# Side-chain swaps in a minibinder against a DUF1828 protein

The target was a DUF1828 domain-containing protein from Xanthomonadaceae.

Target sequence: MNHDSLAHAICGHYTAISAVSGYIESPLAFPLDGTLIGAYVLESGPGRFVVTDDGDVAFHVAAAGADITAARMKAYRSIAEEHGLSLNEDGVISVTCDDGELTGVLSQYLQAVSAIAAKGLKHRPRDEERFARIVGAALAKRYGDRLLKRAEVTGLSGHQIRFPYALDIGRERRAYVQPIAADSGVIQWKAVYEAGGKFKDLRAARQDAPVIAVLEASRDADRASGFFADTASVLIYQGGAINLDFAIAA

Starting binder: MEIIKRLLERVKDIFESFYDDYLSGSDDEELQDLAEAILEFAEEVLESDEEELERLYERHRKAKEAARYFIFAVFSGNKSYIEKVYELLSE

In silico complex, binder last:
Amino acid sequence: MNHDSLAHAICGHYTAISAVSGYIESPLAFPLDGTLIGAYVLESGPGRFVVTDDGDVAFHVAAAGADITAARMKAYRSIAEEHGLSLNEDGVISVTCDDGELTGVLSQYLQAVSAIAAKGLKHRPRDEERFARIVGAALAKRYGDRLLKRAEVTGLSGHQIRFPYALDIGRERRAYVQPIAADSGVIQWKAVYEAGGKFKDLRAARQDAPVIAVLEASRDADRASGFFADTASVLIYQGGAINLDFAIAA
Amino acid sequence: MEIIKRLLERVKDIFESFYDDYLSGSDDEELQDLAEAILEFAEEVLESDEEELERLYERHRKAKEAARYFIFAVFSGNKSYIEKVYELLSE
Repeated sequence: MNHDSLAHAICGHYTAISAVSGYIESPLAFPLDGTLIGAYVLESGPGRFVVTDDGDVAFHVAAAGADITAARMKAYRSIAEEHGLSLNEDGVISVTCDDGELTGVLSQYLQAVSAIAAKGLKHRPRDEERFARIVGAALAKRYGDRLLKRAEVTGLSGHQIRFPYALDIGRERRAYVQPIAADSGVIQWKAVYEAGGKFKDLRAARQDAPVIAVLEASRDADRASGFFADTASVLIYQGGAINLDFAIAA
Repeated sequence: MEIIKRLLERVKDIFESFYDDYLSGSDDEELQDLAEAILEFAEEVLESDEEELERLYERHRKAKEAARYFIFAVFSGNKSYIEKVYELLSE
């Protein structure tokens, strides 16, 4: 075994960008997508350096759906400060240091960025919430003011049945819409069974309300469609525009 | 050279995922058009034959900043971030 090759496998990789700037790509990865965490290092004077993420961490966590709130930014800033770094209002992590401090600063930087990324990504929406938002956005585009969010209806037992969406279909009638997500290309069968129960309870109480399952495209969406064959209208959603007119026109 | 384009491709992929999750069915055509302009700018930089690494990085950083400010605008409701996106893309 070549021990020097093993040591280099865990080292950072440096790329010069200019005479006074470069990028270090570390062996650490962002949890969500596995892309490598890096640092920009800028020489601001003889033996003086700035280490910064150019806002990369805030970009990653925000784009993954971790809302940018004052409380979350305060938590991220506290983590940065615990490691001797700053986080500004534009979401940029940085610190200035001397030549002799650079190795220790880079170590603290990687620890801080990793901690912030992990904290931000713990609270991203589940697949159900993600897919429901995608369907809701598509429904809003097609149906506008006819779209109702967080619709409730009384079931046979007197309990409130909740649907993420309903459509006003005229004459004071509503069609109820249940998005059902996939996880890694496989439909979430627990959600299929739960939707089935909601549809049956509603039909026992209100036989004339259309109910629609919107299934995320997946390897087993056709099987899930069959589960609803006598209970609900089904759309297997491929992305883009959504059209439920087939289910609400009757 | 390759690292800067790889980093920009990462930015584009992340921003496309955000667009798909939060904007693709939106009725705000102005925000959709602006998000598409950011993606077009990133693709333009990725397809460029720019040989000077420092200039390529400047364009990469501009695309990344525009994407970050856009997402901040969407989640915060602070429209001053939208103004910064327009300034970055108008250069």

All structures and binding changes here were computed, not measured.

1. The first variant changed binder isoleucine 14 to phenylalanine, where the isoleucine had rested against target Phe59 and His60. With this swap, the binder was predicted to bind less tightly. The ring kept both partners and also reached target Asp33 and Ala63, but may have been too bulky to fit comfortably. The starting binder remained the working design.

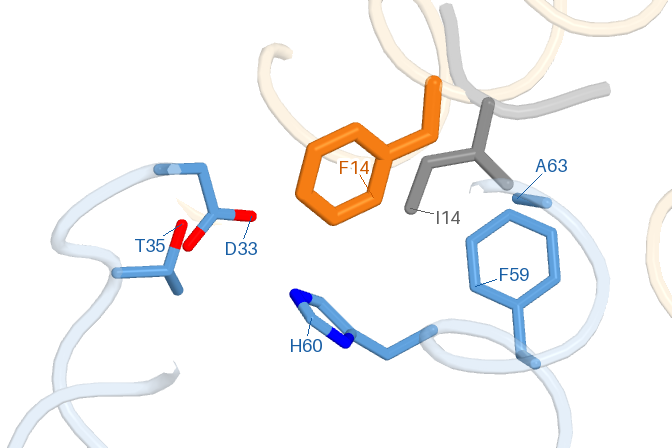
Isoleucine 14 to phenylalanine, with the old side chain gray, the new one orange and target residues, including Phe59 and His60, blue. Dashes in these pictures mark polar contacts in a single prediction; the text follows the consensus of the predictions, so the two can differ.

2. Leucine 53 to proline replaced a side chain touching target Ile17. Scored against the target, the variant showed a large gain in predicted affinity and became the working design. The proline sat against target Ser18 instead. That small change did not explain the gain, though proline's rigidity may have adjusted the binder's third helix.

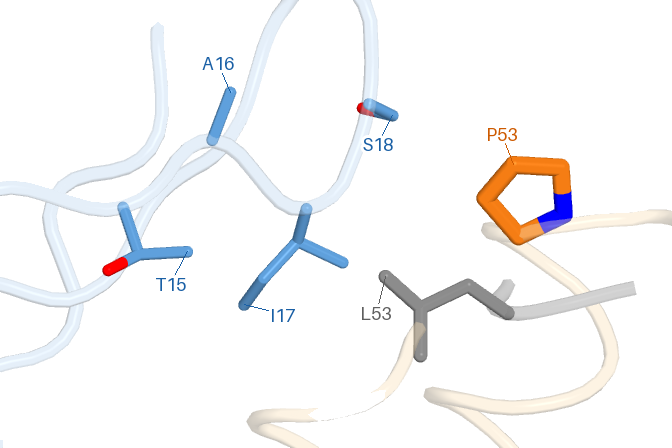
Leucine 53 to proline, near target Ile17 and Ser18.

3. Next came aspartate 21 to glutamate, tyrosine 57 to leucine, phenylalanine 75 to glutamine and tyrosine 86 to lysine. Binder Asp21 had grazed target Arg130 and Ile134; Tyr57 had touched target Ile17, Tyr40, Leu42 and Asp54; Phe75 had covered target Ala62, Gly65 and Asp67; Tyr86 had no steady partner. Predicted affinity turned out higher, and all four were kept. The glutamate formed a salt bridge with target Arg130, the leucine retained target Ile17 and Tyr40, and the glutamine hydrogen-bonded to target Asp67 and the backbone of Ala62 and Ile68. These polar links plausibly helped, though no swap was tested alone.

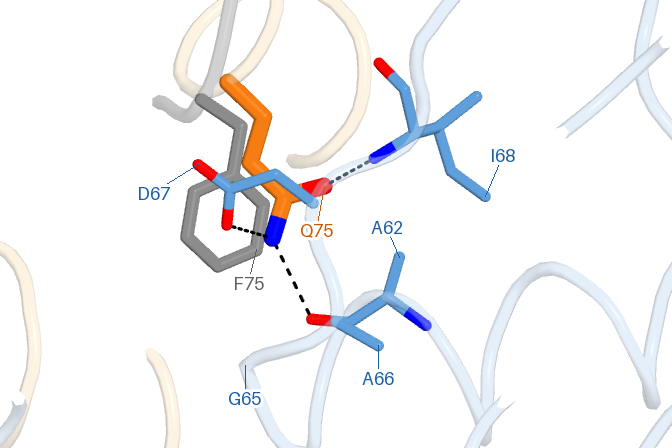
Phenylalanine 75 to glutamine, near target Ala62, Asp67 and Ile68.

4. This variant combined glutamate 54 to valine, arginine 68 to serine, isoleucine 71 to alanine and lysine 84 to isoleucine. The glutamate had hydrogen-bonded to target Ser18, and the arginine to the target backbone at Asp54 and Asp90. The isoleucine had covered target Phe59, Ala62 and Ala63, and the lysine had paired with target Asp90. Against the working design, modelled binding was far worse. Those polar links vanished, the alanine reached only target Ala62, and the binder shifted, probably from losing several anchors together.

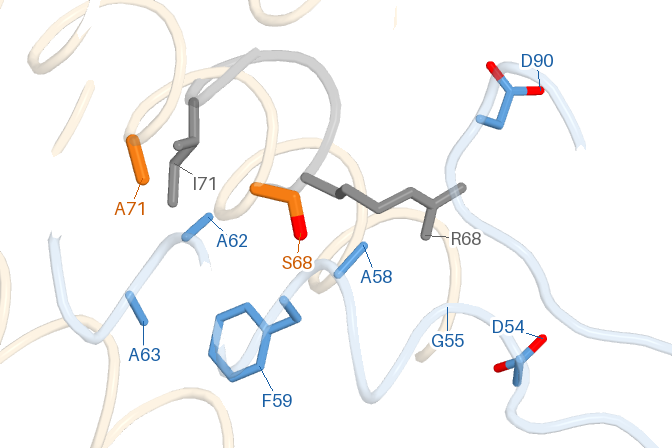
Arginine 68 to serine and isoleucine 71 to alanine, near target Phe59, Ala62 and Asp90.

5. Valine 11 to isoleucine and proline 53 to phenylalanine followed. The valine had touched target Phe59, and the proline target Ile17 and Ser18. The pair made the binder less sticky in the prediction. The isoleucine kept its partner, but the phenylalanine only brushed target Ile17, and binder Glu54 lost target Ser18, suggesting a poorer fit around the former proline.

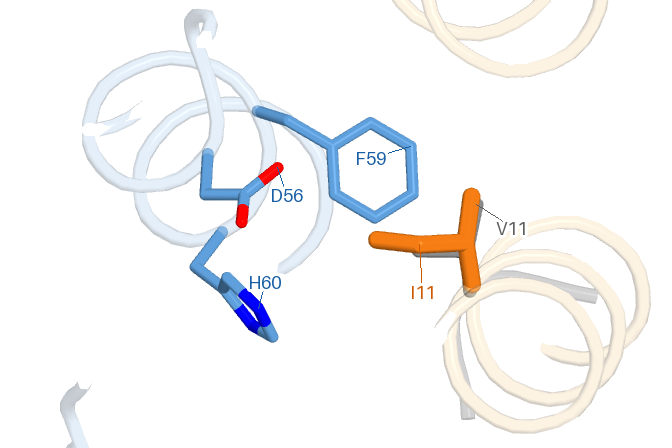
Valine 11 to isoleucine, near target Phe59.

6. The swaps here were tyrosine 22 to histidine, glutamate 54 to lysine, alanine 67 to leucine and glutamine 75 to histidine. Their respective target partners had been Ala64, Gly65 and Arg133; Ser18; Phe59, faintly; and Ala62, Asp67 and Ile68. With these swaps, the binder was expected to bind about as tightly, and none was kept. Binder positions 22 and 54 lost steady contact, while His75 retained a hydrogen bond to the target's Ala62 backbone. The lost contacts were perhaps dispensable or offset.

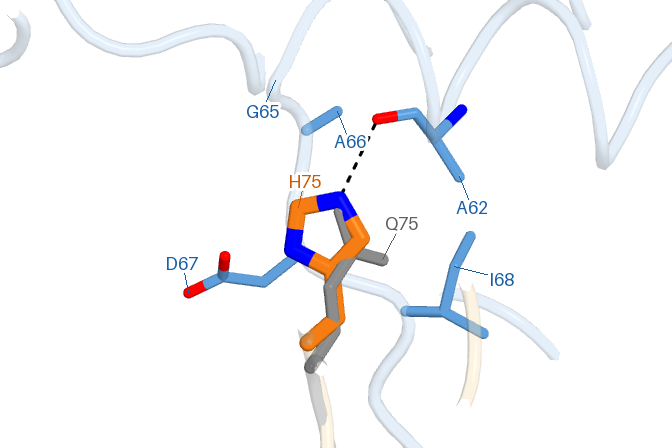
Glutamine 75 to histidine, near target Ala62 and Gly65.

7. Phenylalanine 18 to tyrosine accompanied leucine 46 to isoleucine. The phenylalanine had leaned on target Ala63, while the leucine had no steady partner. The variant showed a gain in computed affinity, and both swaps were carried forward. Neither changed partners, but hydrogen bonds appeared from binder Arg10, Gly25 and Glu54 to target Asp33, Lys141 and Ser21, respectively, so the benefit may have been indirect.

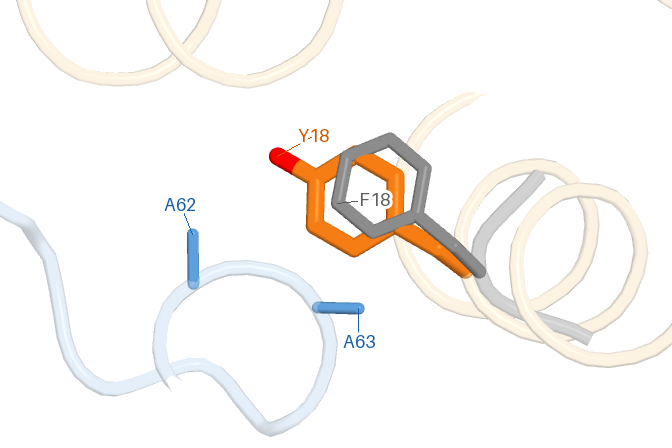
Phenylalanine 18 to tyrosine, near target Ala62 and Ala63.

8. Glycine 25 to glutamate was paired with arginine 68 to lysine. The glycine had made a backbone hydrogen bond with target Lys141, and the arginine had bridged the target backbone at Asp54 and Asp90. Predicted affinity turned out far lower. The bonds to target Lys141 and the Asp54 backbone disappeared. Lysine preserved the charge but probably could not match arginine's branched hydrogen-bonding group, and the binder's loop may also have needed glycine's flexibility.

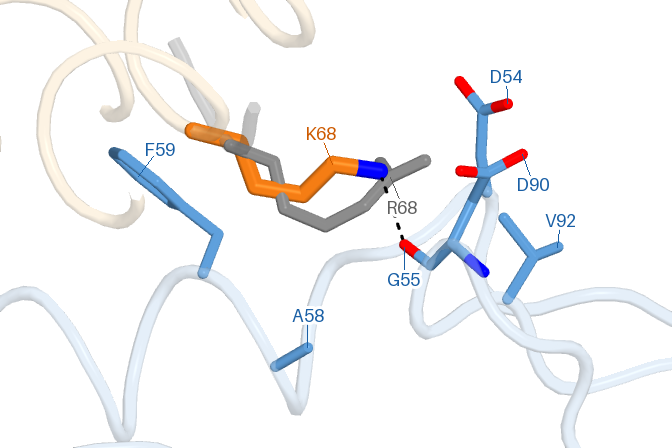
Arginine 68 to lysine, near target Asp54, Phe59 and Asp90.

9. This variant carried leucine 7 to glutamine, glutamate 54 to phenylalanine, alanine 67 to isoleucine and phenylalanine 72 to glutamine. Their respective target partners had been Tyr23; Ser18 and Ser21; Phe59, lightly; and Ala58, Ala62 and Ile68. Compared with the working design, modelled binding was much worse. The binder shifted, its new Phe54 settling around target Leu42 and its Gln72 giving up target Ala58 while bonding to Asp67. Placing polar amides at two hydrophobic contacts was a plausible cost.

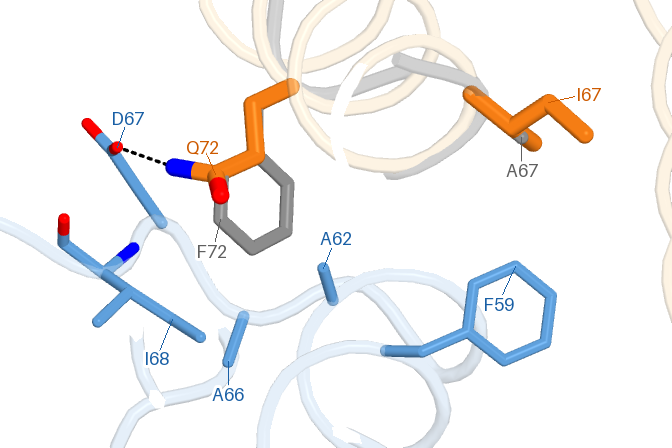
Phenylalanine 72 to glutamine and alanine 67 to isoleucine, near target Phe59, Ala62 and Ile68, with the old binder overlaid on the new pose.

10. Isoleucine 4 to arginine and leucine 7 to methionine altered residues resting on target Ile17 and Tyr23, respectively. The swaps left the binder far less sticky in the model. Both contacts survived, although hydrogen bonds to target Lys141 and Ser21 were lost elsewhere. The contacts did not readily explain so large a drop.

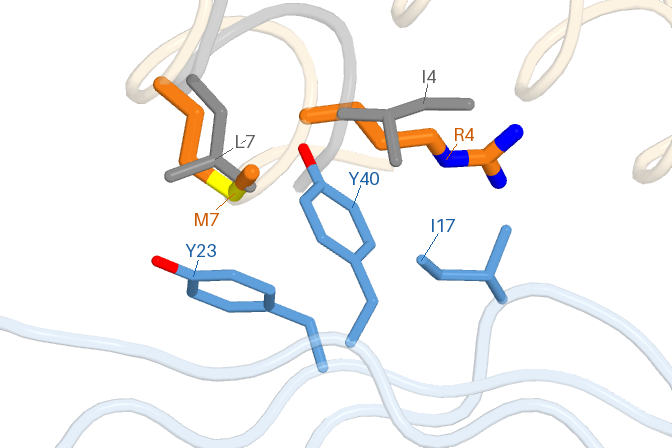
Isoleucine 4 to arginine and leucine 7 to methionine, near target Ile17 and Tyr23.

11. Isoleucine 4 to glutamate and proline 53 to tryptophan replaced neighbors of target Ile17 and Ser18, respectively. With this pair, the binder was predicted to bind far less tightly. Each kept its partner, but binder Glu54 lost target Ser18, and binder Gly25 lost target Lys141. A charge beside a hydrophobic residue, the missing proline, or both may have been responsible.

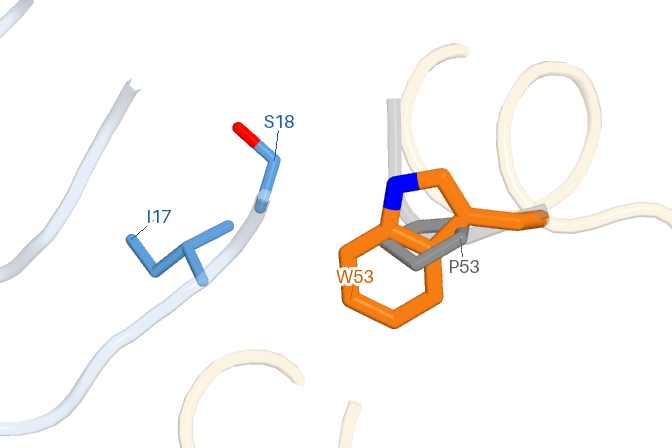
Proline 53 to tryptophan, near target Ile17 and Ser18.

12. Next were arginine 10 to proline, valine 11 to alanine, arginine 61 to isoleucine and phenylalanine 72 to methionine. Their respective target partners had been Asp33 and Thr35; Phe59; Asp54; and Ala58, Ala62 and Ile68. Scored against the target, the variant showed a large loss in predicted affinity. The arginines' hydrogen bonds and salt bridge disappeared, and the methionine lay against target Asp90 instead. Proline may also have distorted the binder's first helix.

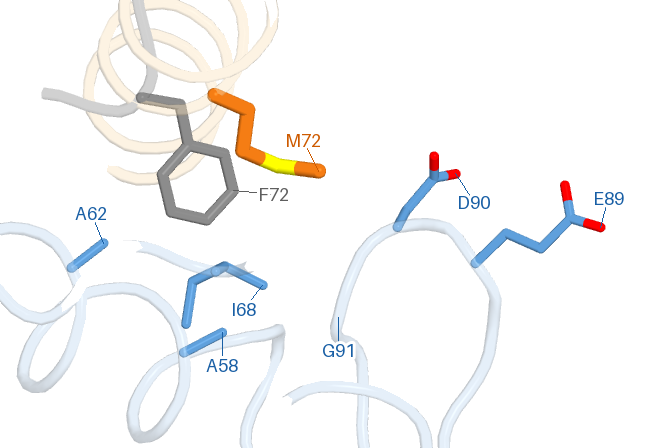
Phenylalanine 72 to methionine, near target Ala58, Ile68 and Asp90.

13. This variant joined phenylalanine 15 to isoleucine, glycine 25 to aspartate, serine 26 to phenylalanine and glutamate 54 to histidine. Binder Phe15 and Ser26 had skimmed target Phe59 and Ala137, respectively; the glycine had bonded to target Lys141, and the glutamate to target Ser18 and Ser21. Computed affinity came out lower. The isoleucine settled against target Phe59, but the other three had no steady partner, which probably outweighed that gain.

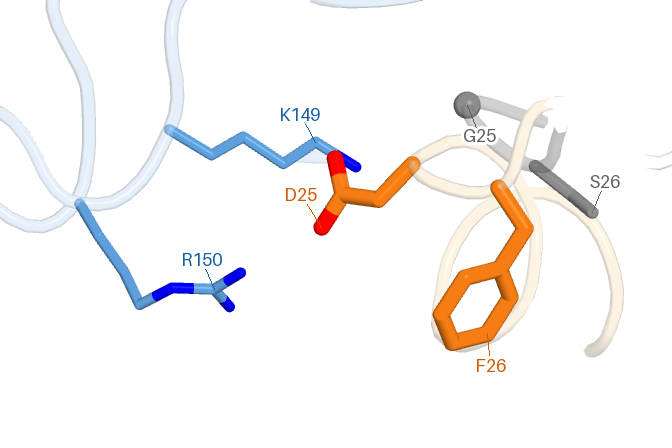
Glycine 25 to aspartate and serine 26 to phenylalanine, with target Lys149 and Arg150 and the old binder overlaid on the new pose.

14. Lysine 64 to arginine came with alanine 67 to serine. The lysine had hydrogen-bonded to target Tyr40 and paired with target Asp54 and Asp56, while the alanine had grazed target Phe59. Against the working design, predicted binding was worse. The serine met target Phe59, but the arginine held only target Asp54, suggesting that lysine's compact charged tip suited this acidic site better.

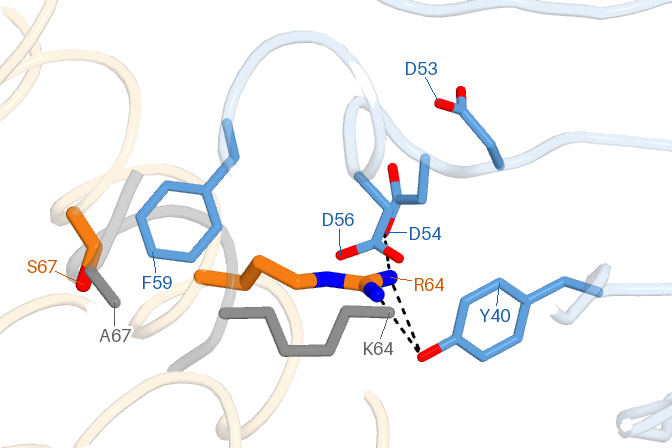
Lysine 64 to arginine and alanine 67 to serine, near target Tyr40, Asp54, Asp56 and Phe59.

15. The swaps were isoleucine 3 to valine, valine 11 to leucine, tyrosine 22 to phenylalanine and isoleucine 71 to methionine. Their respective target partners had been Thr15 and Tyr23; Phe59; Gly65 and Arg133; and Phe59, Ala62 and Ala63. The binder was modelled as about equally sticky, so the working design stayed. Binder Leu11 and Met71 kept the same partners, Val3 lost target Tyr23, and Phe22 met target Ala64, Gly65 and Arg130. Preserving hydrophobic character apparently sufficed.

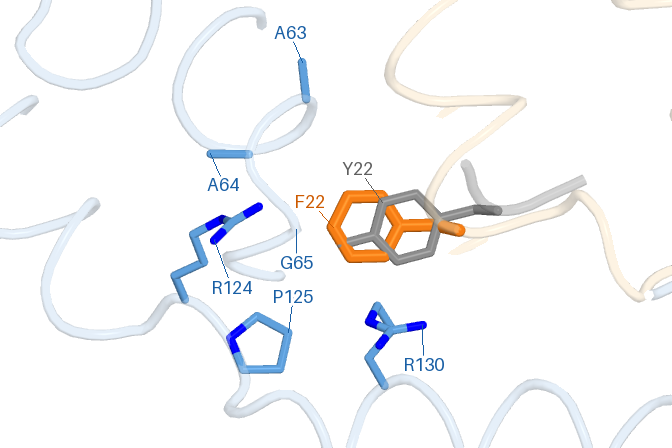
Tyrosine 22 to phenylalanine, near target Ala64, Gly65 and Arg130, with the old binder overlaid on the new pose.

16. Isoleucine 4 to threonine accompanied glutamate 21 to leucine. The isoleucine had touched target Ile17, while the glutamate by now only brushed target Arg130 and Ile134. With both swaps, the binder was predicted to bind about as tightly, and neither was kept. The new residues made similar contacts, suggesting that the earlier salt bridge to target Arg130 was not essential.

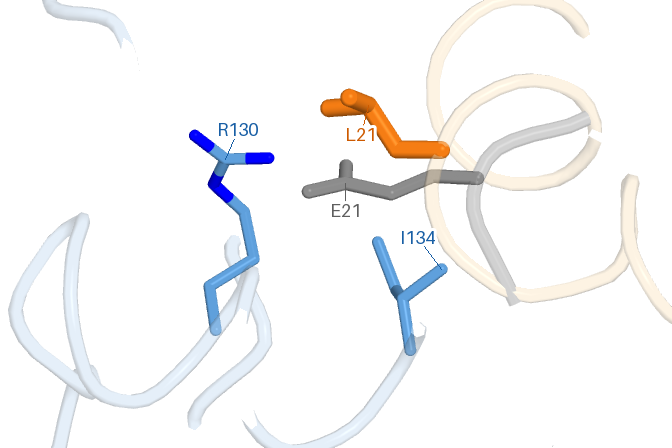
Glutamate 21 to leucine, near target Arg130 and Ile134.

The best design was variant 7, carrying Tyr18, Glu21, Ile46, Pro53, Leu57, Gln75 and Lys86. It had a confidently modelled interface and was predicted to bind far better than the start.

Final binder: MEIIKRLLERVKDIFESYYDEYLSGSDDEELQDLAEAILEFAEEVIESDEEEPERLLERHRKAKEAARYFIFAVQSGNKSYIEKVKELLSE

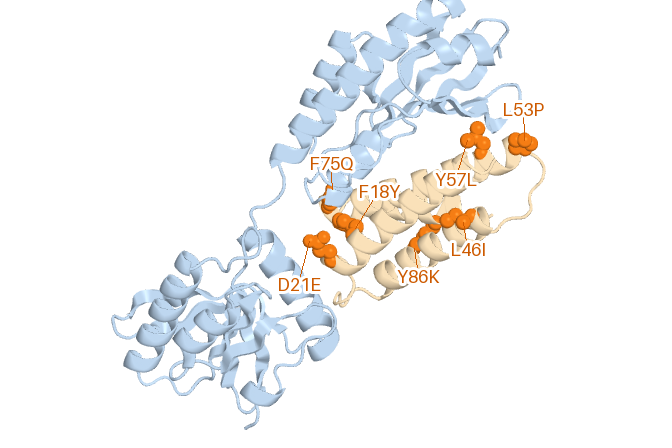
The final complex, with the target pale blue, the binder pale orange and side chains that differ from the start as orange spheres.

Overall, the predictions favored an interface carried by the binder's first and third helices. Hydrophobic side chains at binder positions 11, 14, 71 and 72 covered the patch around target Phe59 and Ala62, while uncharged ones at 3, 4, 7 and 57 met target Ile17 and Tyr23. Around these, the favored binder offered Lys64 to target Asp54 and Asp56, Arg68 to the target backbone at Asp54 and Asp90, and a hydrogen-bond donor at 75 to target Ala62, supported by binder Arg10, Arg61 and Lys84. Proline at binder position 53 was the only swap predicted to help on its own.

The predictions disfavored phenylalanine at binder position 14. Less certainly, because the swaps came in groups, they also argued against charge at 4, large rings at 53, replacing Gly25 or Phe72, and exchanging lysine and arginine at 64 or 68.